# Side-chain swaps in a nanobody against a colicin-like immunity protein

A glutamate sits in a loop between helices of the self-protective colicin-like immunity protein from Lachnospiraceae, offering its negative charge to an approaching binder. Here we follow a 118-residue nanobody (VHH) modelled against that loop and the helices beside it. Every structure and every change in binding described here is computed, not measured.

Target sequence: MYYDELVQLIEKVLNGDFEKKVLEQYMEETFDFEKIYDSDDELLTDVFFTLKHYLSGEEEVNKKEWLYLKKCLLGRCGYSMEEKMRVITE

Starting nanobody: EVQLVESGGGVVQPGGSLRLSCAASGFTLSRYDMYWYRQAAGIERELIATIMGGGYTYYVDSVKGRFTISRDNSENTMYLQMNSLRAEDTGLYYCARFNPDGGSPLYWGQGTLVTVSS

Here is the predicted structure of the unmutated complex.
Amino acid sequence: MYYDELVQLIEKVLNGDFEKKVLEQYMEETFDFEKIYDSDDELLTDVFFTLKHYLSGEEEVNKKEWLYLKKCLLGRCGYSMEEKMRVITE
Amino acid sequence: EVQLVESGGGVVQPGGSLRLSCAASGFTLSRYDMYWYRQAAGIERELIATIMGGGYTYYVDSVKGRFTISRDNSENTMYLQMNSLRAEDTGLYYCARFNPDGGSPLYWGQGTLVTVSS
């Protein structure tokens, strides 16, 4: 659910090809907040709120975190908060 | 080489309509997020509308409901349909593509002038 949309958003952030307020509104209009909250999908939840907080200016996110999240969305690795923290600190 | 050429500007009465065109060459327009900006005398360029590669459209509040961004992929051209024009819409209108190699400057056209006056 929403994985393709989230990958595309991460790619825009990594490439610098975006206007923050455009992506914020895109997320507000495209993603159903209640479905994400009710999903029990830790990866979906982490990616969605990481993007939301980054675009609002509330959070800085390094490139390693974006790359890890993208790999997980593409099915190239399993998601866990423990593994994420290991990857982004190494 | 990337080129953007705006056209369709002119003089129009308040309440009138214009359709602006942005002809793109050197890249496939539908693969990129495309932007319309405008610049009134004495102020900075402001974003007014976007069409994303996937087709999602964005409008600033001041034009929402009056302006429609669209594209024709077979002609590699983006459009801005402007309805219910107001004096405050007067300005030079630019289309732009974001430059992935560096954030600024974007690829810009020369602009097309829209004048809304009675």
């Amino acid at each position: 659910m929403y994985y393709d949309e989230l990958v595309q958003l991460i790619e825009k952030v990594l490439n610098g090809d975006f206007e923050k307020k455009v992506l914020e509104q895109y997320m507000e209009e495209t993603f159903d907040f209640e479905k994400i909250y009710d999903s029990d999908d830790e990866l979906l939840t982490d990616v969605f709120f990481t993007l939301k907080h980054y675009l609002s200016g509330e959070e800085e996110v390094n490139k390693k975190e974006w790359l890890y999240l993208k790999k997980c969305l593409l099915g190239r690795c399993g998601y866990s908060m423990e593994e994420k923290m290991r990857v982004i600190t190494e | 080489e990337v080129q953007l050429v705006e056209s369709g500007g002119g003089v129009v009465q308040p309440g009138g309509s214009l359709r602006l065109s942005c002809a793109a060459s050197g890249f496939t327009l539908s693969r990129y997020d495309m932007y319309w900006y405008r610049q009134a005398a004495g102020i900075e360029r402001e974003l007014i509308a976007t069409i994303m590669g996937g087709g999602y459209t964005y409008y600033v509040d001041s034009v929402k409901g009056r302006f429609t961004i669209s594209r024709d992929n077979s002609e590699n051209t983006m459009y801005l349909q402007m309805n219910s024009l107001r004096a405050e819409d007067t300005g030079l209108y630019y289309c732009a593509r974001f430059n992935p190699d560096g954030g600024s400057p974007l690829y810009w056209g020369q602009g097309t002038l829209v004048t809304v006056s009675s």

Numbering is sequential along each chain, not by an antibody scheme. The glutamate is target Glu19, which lies against binder Tyr35 and Leu47 and hydrogen-bonds to binder Tyr37. Of the nanobody's binding loops, CDR1 pairs Asp33 with target Lys12, CDR2 covers the helix from target Lys21 to Glu29, and CDR3 rests Phe98 on target Gly16 and Asp17.

Each mutant is made from the best design so far. Consider what the old side chain does, then try to anticipate the result.

## Y56I

Binder Tyr56, in CDR2, lies against target Tyr26 and Glu29, hydrogen-bonding to the former's backbone and to the latter. Isoleucine is greasy and branched. According to the prediction, the Y56I mutant binds worse than the starting design. It has no reliable modelled position, but isoleucine plainly cannot supply a ring or side-chain hydrogen bonds. Tyr56 stays.

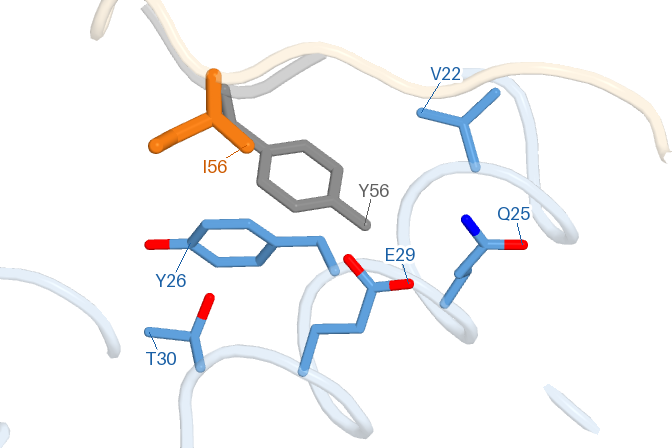
Y56I laid onto the earlier pose, with the old side chain gray, the new one orange, and target residues including Tyr26 and Glu29 blue. The close-ups each come from a single predicted structure, whose polar contacts are dashed; a bond that most other predictions lack is treated as absent in the text.

## Y58D

Binder Tyr58, also in CDR2, covers target Lys21, Val22 and Gln25. This swap makes it a short, acidic aspartate. Introducing Y58D is predicted to lower binding. The mutant's placement is uncertain; probably any attraction to Lys21 fails to repay the loss of a broad ring.

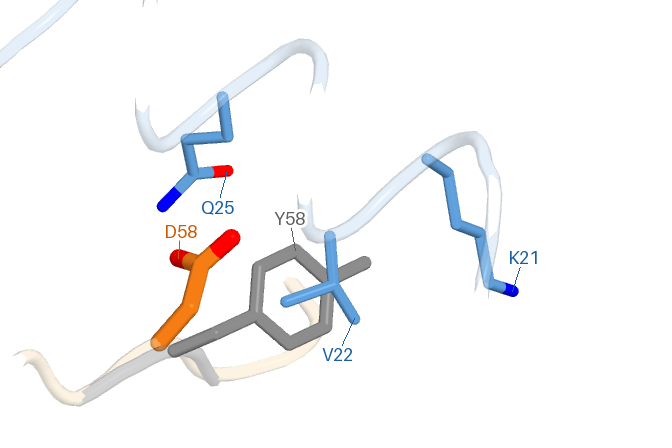
Y58D laid onto the earlier pose, beside target Lys21, Val22 and Gln25.

## G54N

Binder Gly54, in CDR2, makes no lasting contact with the target. Asparagine adds a small amide. The modelled interaction of the G54N mutant gains strength over the starting design. Asn54 hydrogen-bonds to target Tyr26, which seems to outweigh binder Met52 losing touch with target Lys12. The swap is carried forward.

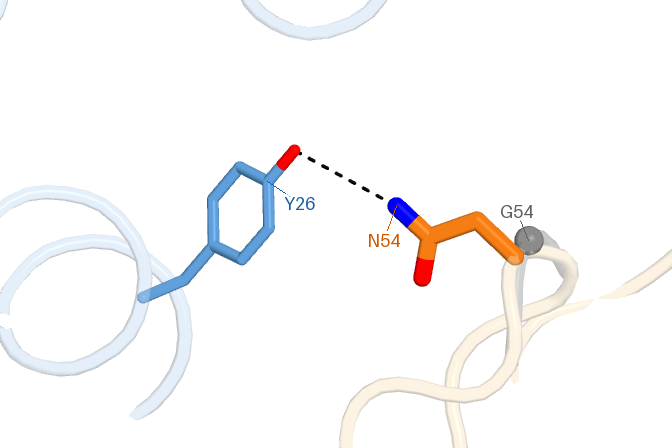
G54N next to target Tyr26.

## L106Y

Binder Leu106, in CDR3, likewise has no consistent partner on the target. Tyrosine is longer and ends in a hydroxyl. The prediction has the L106Y mutant binding better than the best design so far.

Tyr106 hydrogen-bonds to target Glu19, a likely source of the gain, since carboxylates are good acceptors. Meanwhile binder Phe98 comes away from target Phe18 and Glu19, and binder Asp33 now sits near the like charge of target Asp17. We keep L106Y alongside G54N.

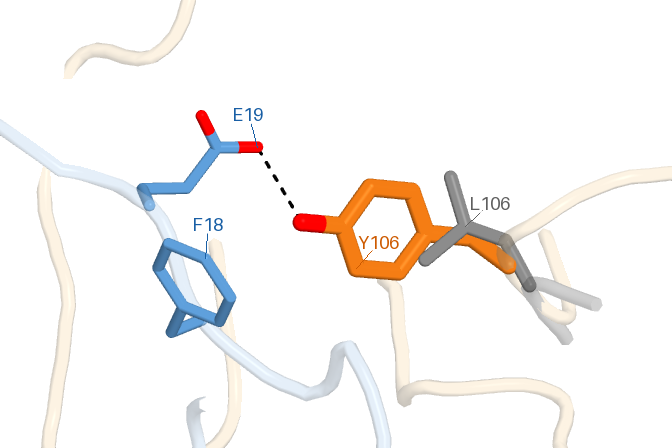
L106Y with target Phe18 and Glu19.

## Y56H

Binder Tyr56 now hydrogen-bonds to the side chain and backbone of target Gln25, in addition to its contacts with Tyr26 and Glu29. Histidine offers a smaller polar ring. Introducing Y56H is expected to lower binding.

His56 retains the packing and the bond to Glu29 but loses the other hydrogen bonds, perhaps through shorter reach. A new bond from the backbone of binder Thr57 to Gln25 apparently does not compensate.

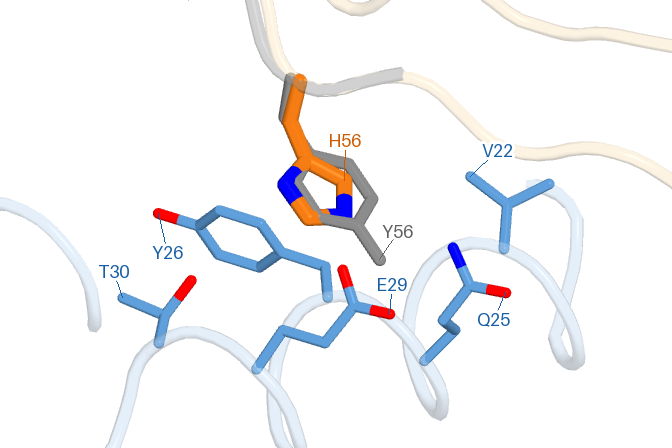
Y56H among target Gln25, Tyr26 and Glu29.

## Y58G

Swapping binder Tyr58 for glycine removes the side chain covering target Lys21, Val22 and Gln25. The computed interaction loses a great deal of strength against the best design so far.

Gly58 only grazes Gln25. Nearby contacts rearrange: binder Tyr35 meets Val22, the backbone of binder Tyr59 bonds to Gln25, binder Tyr56 loses a bond to Gln25, and binder Leu47 leaves target Glu19. As with aspartate, the missing ring is the likely cost.

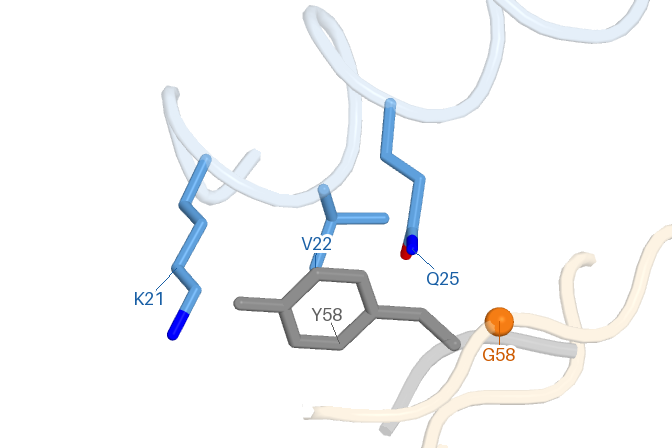
Y58G facing target Lys21, Val22 and Gln25.

## Y106V

Binder Tyr106, hydrogen-bonded to target Glu19, becomes a short, nonpolar valine. According to the prediction, this mutant binds worse than the best design so far. Val106 finds no regular partner, and binder Phe98 moves off target Gly16 and back onto Phe18 and Glu19. Valine resembles the original leucine, supporting the idea that the bond to Glu19 matters.

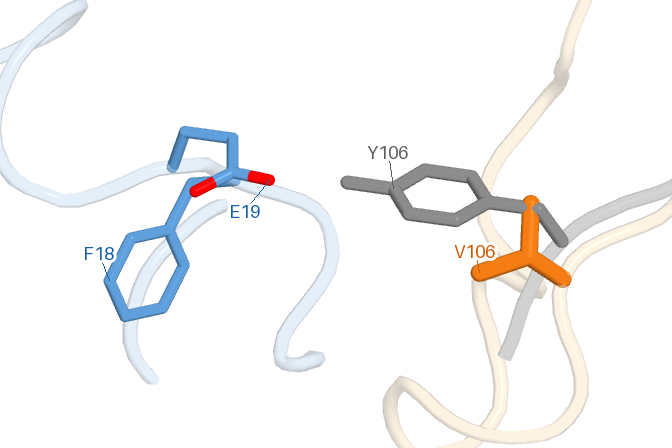
Y106V near target Phe18 and Glu19.

## T50F

Binder Thr50, in CDR2, rests against target Val22. Phenylalanine brings a much larger hydrophobic surface. Introducing T50F is predicted to lower binding sharply. No dependable arrangement emerges, so the cause is conjecture: a space that suits threonine may be too tight for a ring.

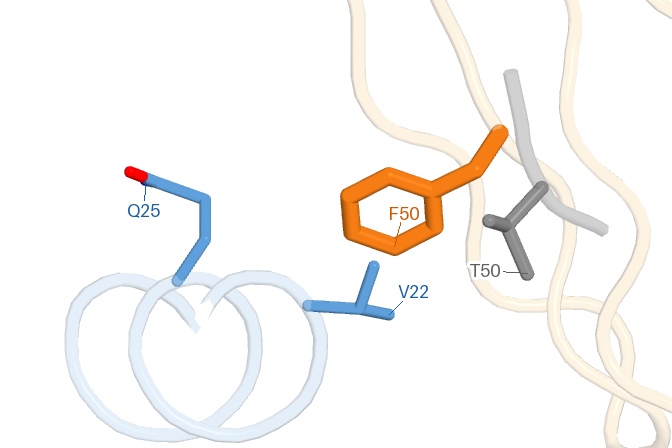
T50F beside target Val22 and Gln25.

## N54G

Binder Asn54, which hydrogen-bonds to target Tyr26, returns to glycine, this time with binder Tyr106 present. The modelled interaction loses strength against the best design so far. The bond to Tyr26 disappears, although binder Tyr35 gains one to target Asp17. This suggests that the amide is useful with either leucine or tyrosine at position 106.

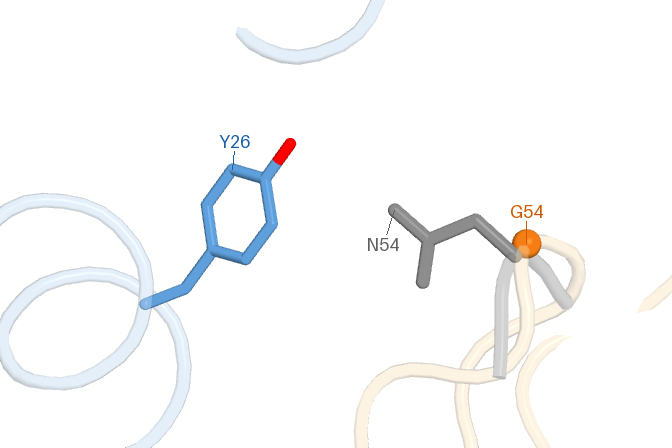
N54G next to target Tyr26.

## N54W

Here binder Asn54 trades the amide that bonds to target Tyr26 for the broad rings of tryptophan. The N54W mutant is predicted to bind worse than the best design so far. Trp54 spreads over target Gln8, Lys12 and Tyr26 without making the hydrogen bond, and binder Leu47 parts from target Glu19. Wider contact seems a poor substitute for a well-placed polar group.

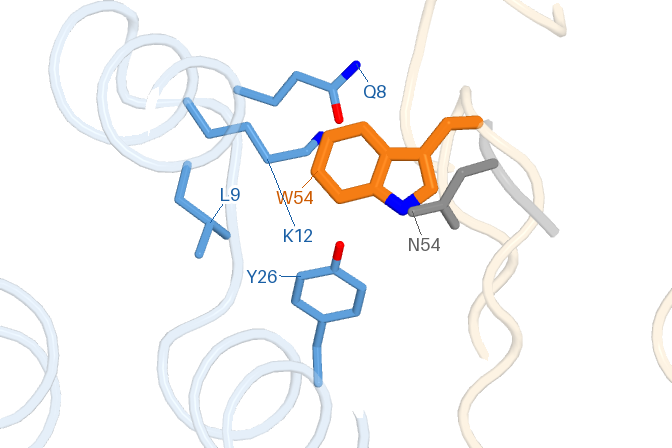
N54W with target Gln8, Leu9, Lys12 and Tyr26.

## N54L

Leucine is close to binder Asn54 in size but presents methyl groups where the amide meets target Tyr26. Introducing N54L is expected to lower binding greatly.

Leu54 leans on Tyr26, and binder Met52 regains target Lys12. The absent hydrogen bond fits the results for glycine, tryptophan and leucine alike, though the contacts do not explain why leucine costs the most. Asn54 stays.

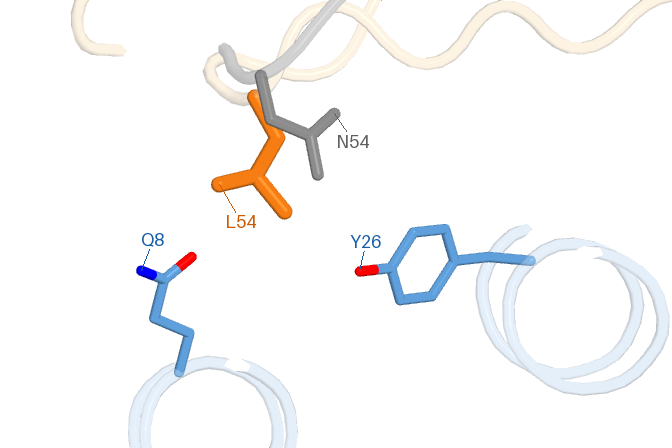
N54L near target Gln8 and Tyr26.

## Y56R

Binder Tyr56, engaged with target Gln25, Tyr26 and the acidic Glu29, becomes a positively charged arginine. The computed interaction is far weaker than that of the best design so far. The mutant cannot be placed with any certainty. A flexible chain probably cannot reproduce the fit of the rigid ring, even with an opposite charge nearby.

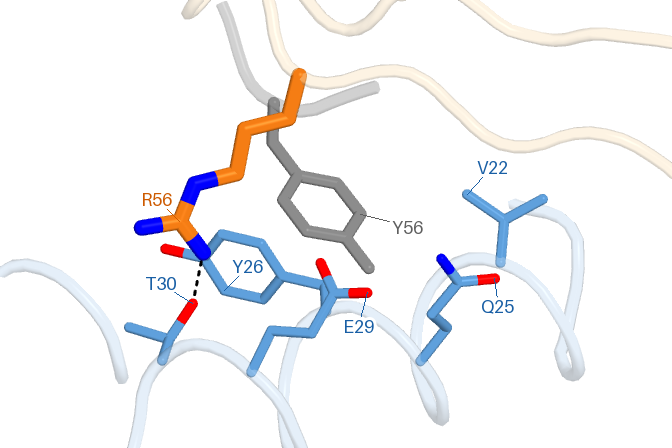
Y56R among target Gln25, Tyr26 and Glu29.

## D33R

Binder Asp33, in CDR1, forms a salt bridge with target Lys12 while lying near the negative target Asp17. Arginine reverses its charge. According to the prediction, the D33R mutant binds far worse than the best design so far. Its geometry is unresolved, but a bulky cation facing Lys12 plausibly costs more than relief from Asp17 returns.

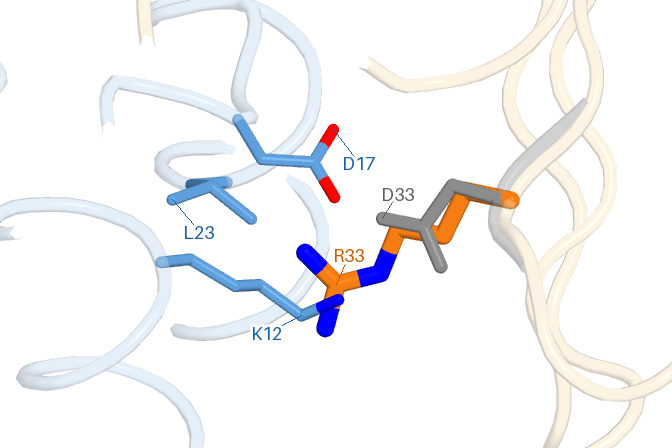
D33R laid onto the earlier pose, near target Lys12, Asp17 and Leu23.

## M52N

Binder Met52, in CDR2, nestles against target Tyr26. Asparagine is shorter and more polar. Introducing M52N is predicted to lower binding steeply. There is no trustworthy complex to inspect, but methionine's pliable, sulfur-bearing chain generally suits aromatic rings. The same target tyrosine thus appears to favor nonpolar contact from position 52 and polar contact from position 54.

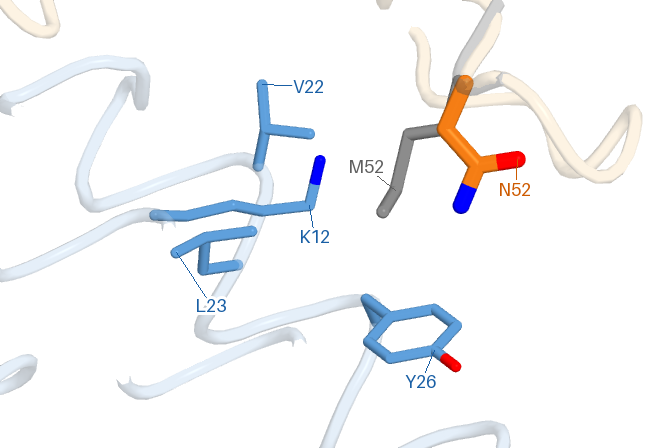
M52N laid onto the earlier pose, with target Lys12, Val22, Leu23 and Tyr26.

## Y56Q

Binder Tyr56 combines packing and hydrogen bonding across target Gln25, Tyr26 and Glu29. Its replacement, glutamine, can both donate and accept hydrogen bonds. The modelled interaction loses much of its strength against the best design so far.

No convincing placement is found. Glutamine and arginine both fare worse than histidine, suggesting that a flat ring matters here as well as polarity.

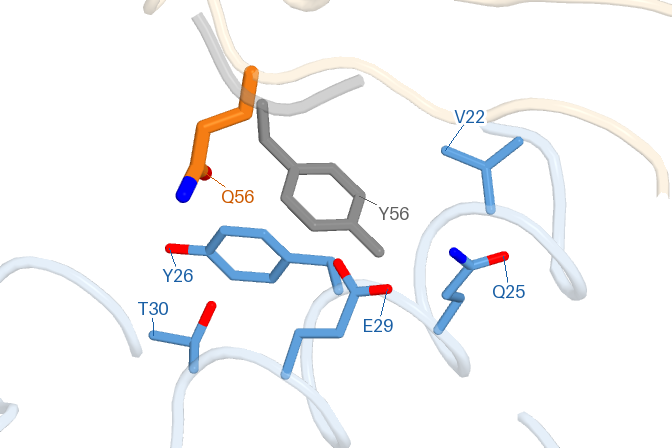
Y56Q facing target Gln25, Tyr26 and Glu29.

## D33W

Binder Asp33, paired with target Lys12 and close to target Asp17, becomes a large, neutral tryptophan. The prediction has this mutant binding far worse than the best design so far. How it would sit is unclear. Both swaps at this position remove the salt bridge and add bulk, so either could be responsible.

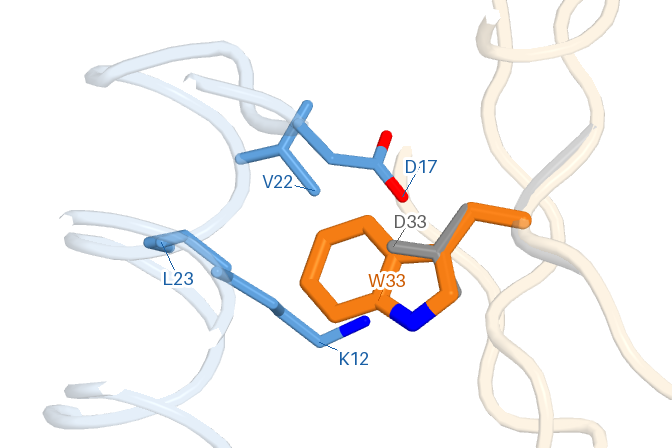
D33W laid onto the earlier pose, beside target Lys12, Asp17, Val22 and Leu23.

## Y106K

Binder Tyr106 exchanges the side chain that hydrogen-bonds to target Glu19 for a positive lysine. Introducing Y106K is expected to lower binding.

The nanobody shifts, and Lys106 lies along target Asp17, forming a salt bridge there. Binder Asp33 moves away from Asp17, while binder Phe98 trades target Gly16 for Phe18 and Glu19. Like leucine and valine, lysine misses Glu19, which probably explains the loss. Tyr106 stays.

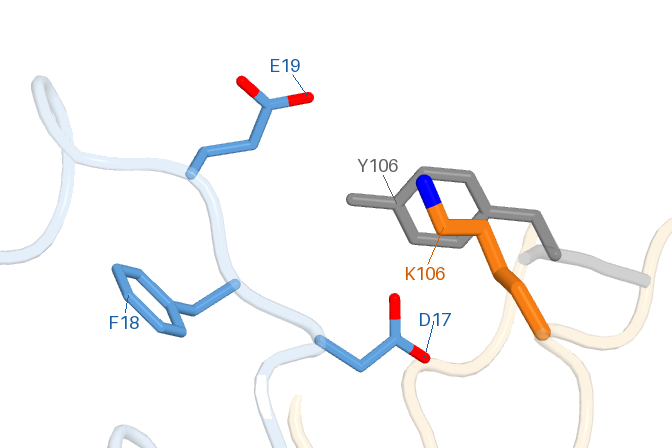
Y106K with target Asp17, Phe18 and Glu19.

## P105R

Binder Pro105, in CDR3, has no persistent contact with the target. Arginine replaces its rigid ring with a long, positive side chain. The predicted interaction of the P105R mutant gains strength over the best design so far.

Arg105 forms a salt bridge with target Glu19 and hydrogen-bonds to the backbone of target Gly16 and Phe18. Loops often leave carbonyl oxygens exposed, so arginine probably suits both the charge and the backbone here. The swap is kept.

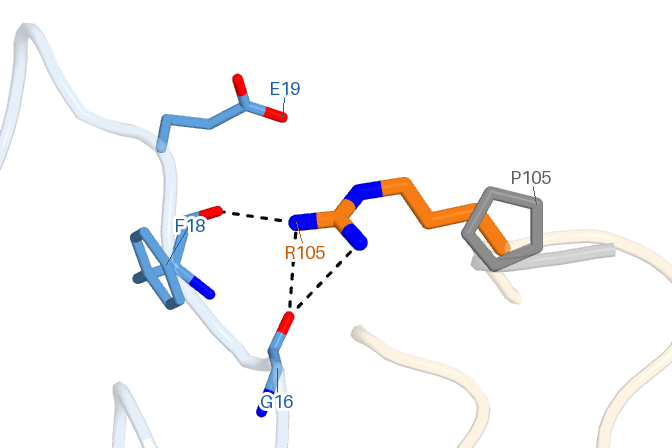
P105R beside target Gly16, Phe18 and Glu19.

## G54N, L106Y and P105R together

The best design overall carries these three swaps. It is predicted to bind far better than the starting nanobody, and its interface is modelled with confidence.

Final nanobody: EVQLVESGGGVVQPGGSLRLSCAASGFTLSRYDMYWYRQAAGIERELIATIMGNGYTYYVDSVKGRFTISRDNSENTMYLQMNSLRAEDTGLYYCARFNPDGGSRYYWGQGTLVTVSS

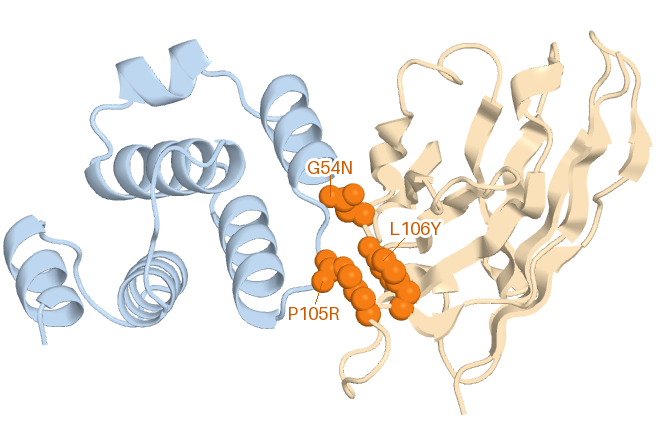
The whole final complex, with the target pale blue, the binder pale orange, and the side chains changed by G54N, P105R and L106Y as orange spheres.

## What this target wants from a binder

Along the target helix from Lys21 to Glu29, the predictions favor tyrosines at binder positions 56 and 58, the first for packing and hydrogen bonds, the second for broad coverage. They also favor a compact threonine at 50 against target Val22, and both a nonpolar methionine at 52 and a hydrogen-bonding asparagine at 54 against target Tyr26.

At the charged end of the site, they favor aspartate at binder position 33 for target Lys12, with arginine at 105 and tyrosine at 106 for target Glu19. Binder Tyr35, Tyr37, Leu47 and Phe98 also meet the target's loop, though no mutant tests them.

Every predicted gain adds a polar contact from a position that had no steady partner. The predictions argue against removing the CDR2 tyrosines, putting a large ring at 50, making 52 short and polar, or replacing the acid at 33 with something bulky. They also discourage trading the hydrogen bonds at 54 and 106 for nonpolar contact or for a charge that pairs elsewhere.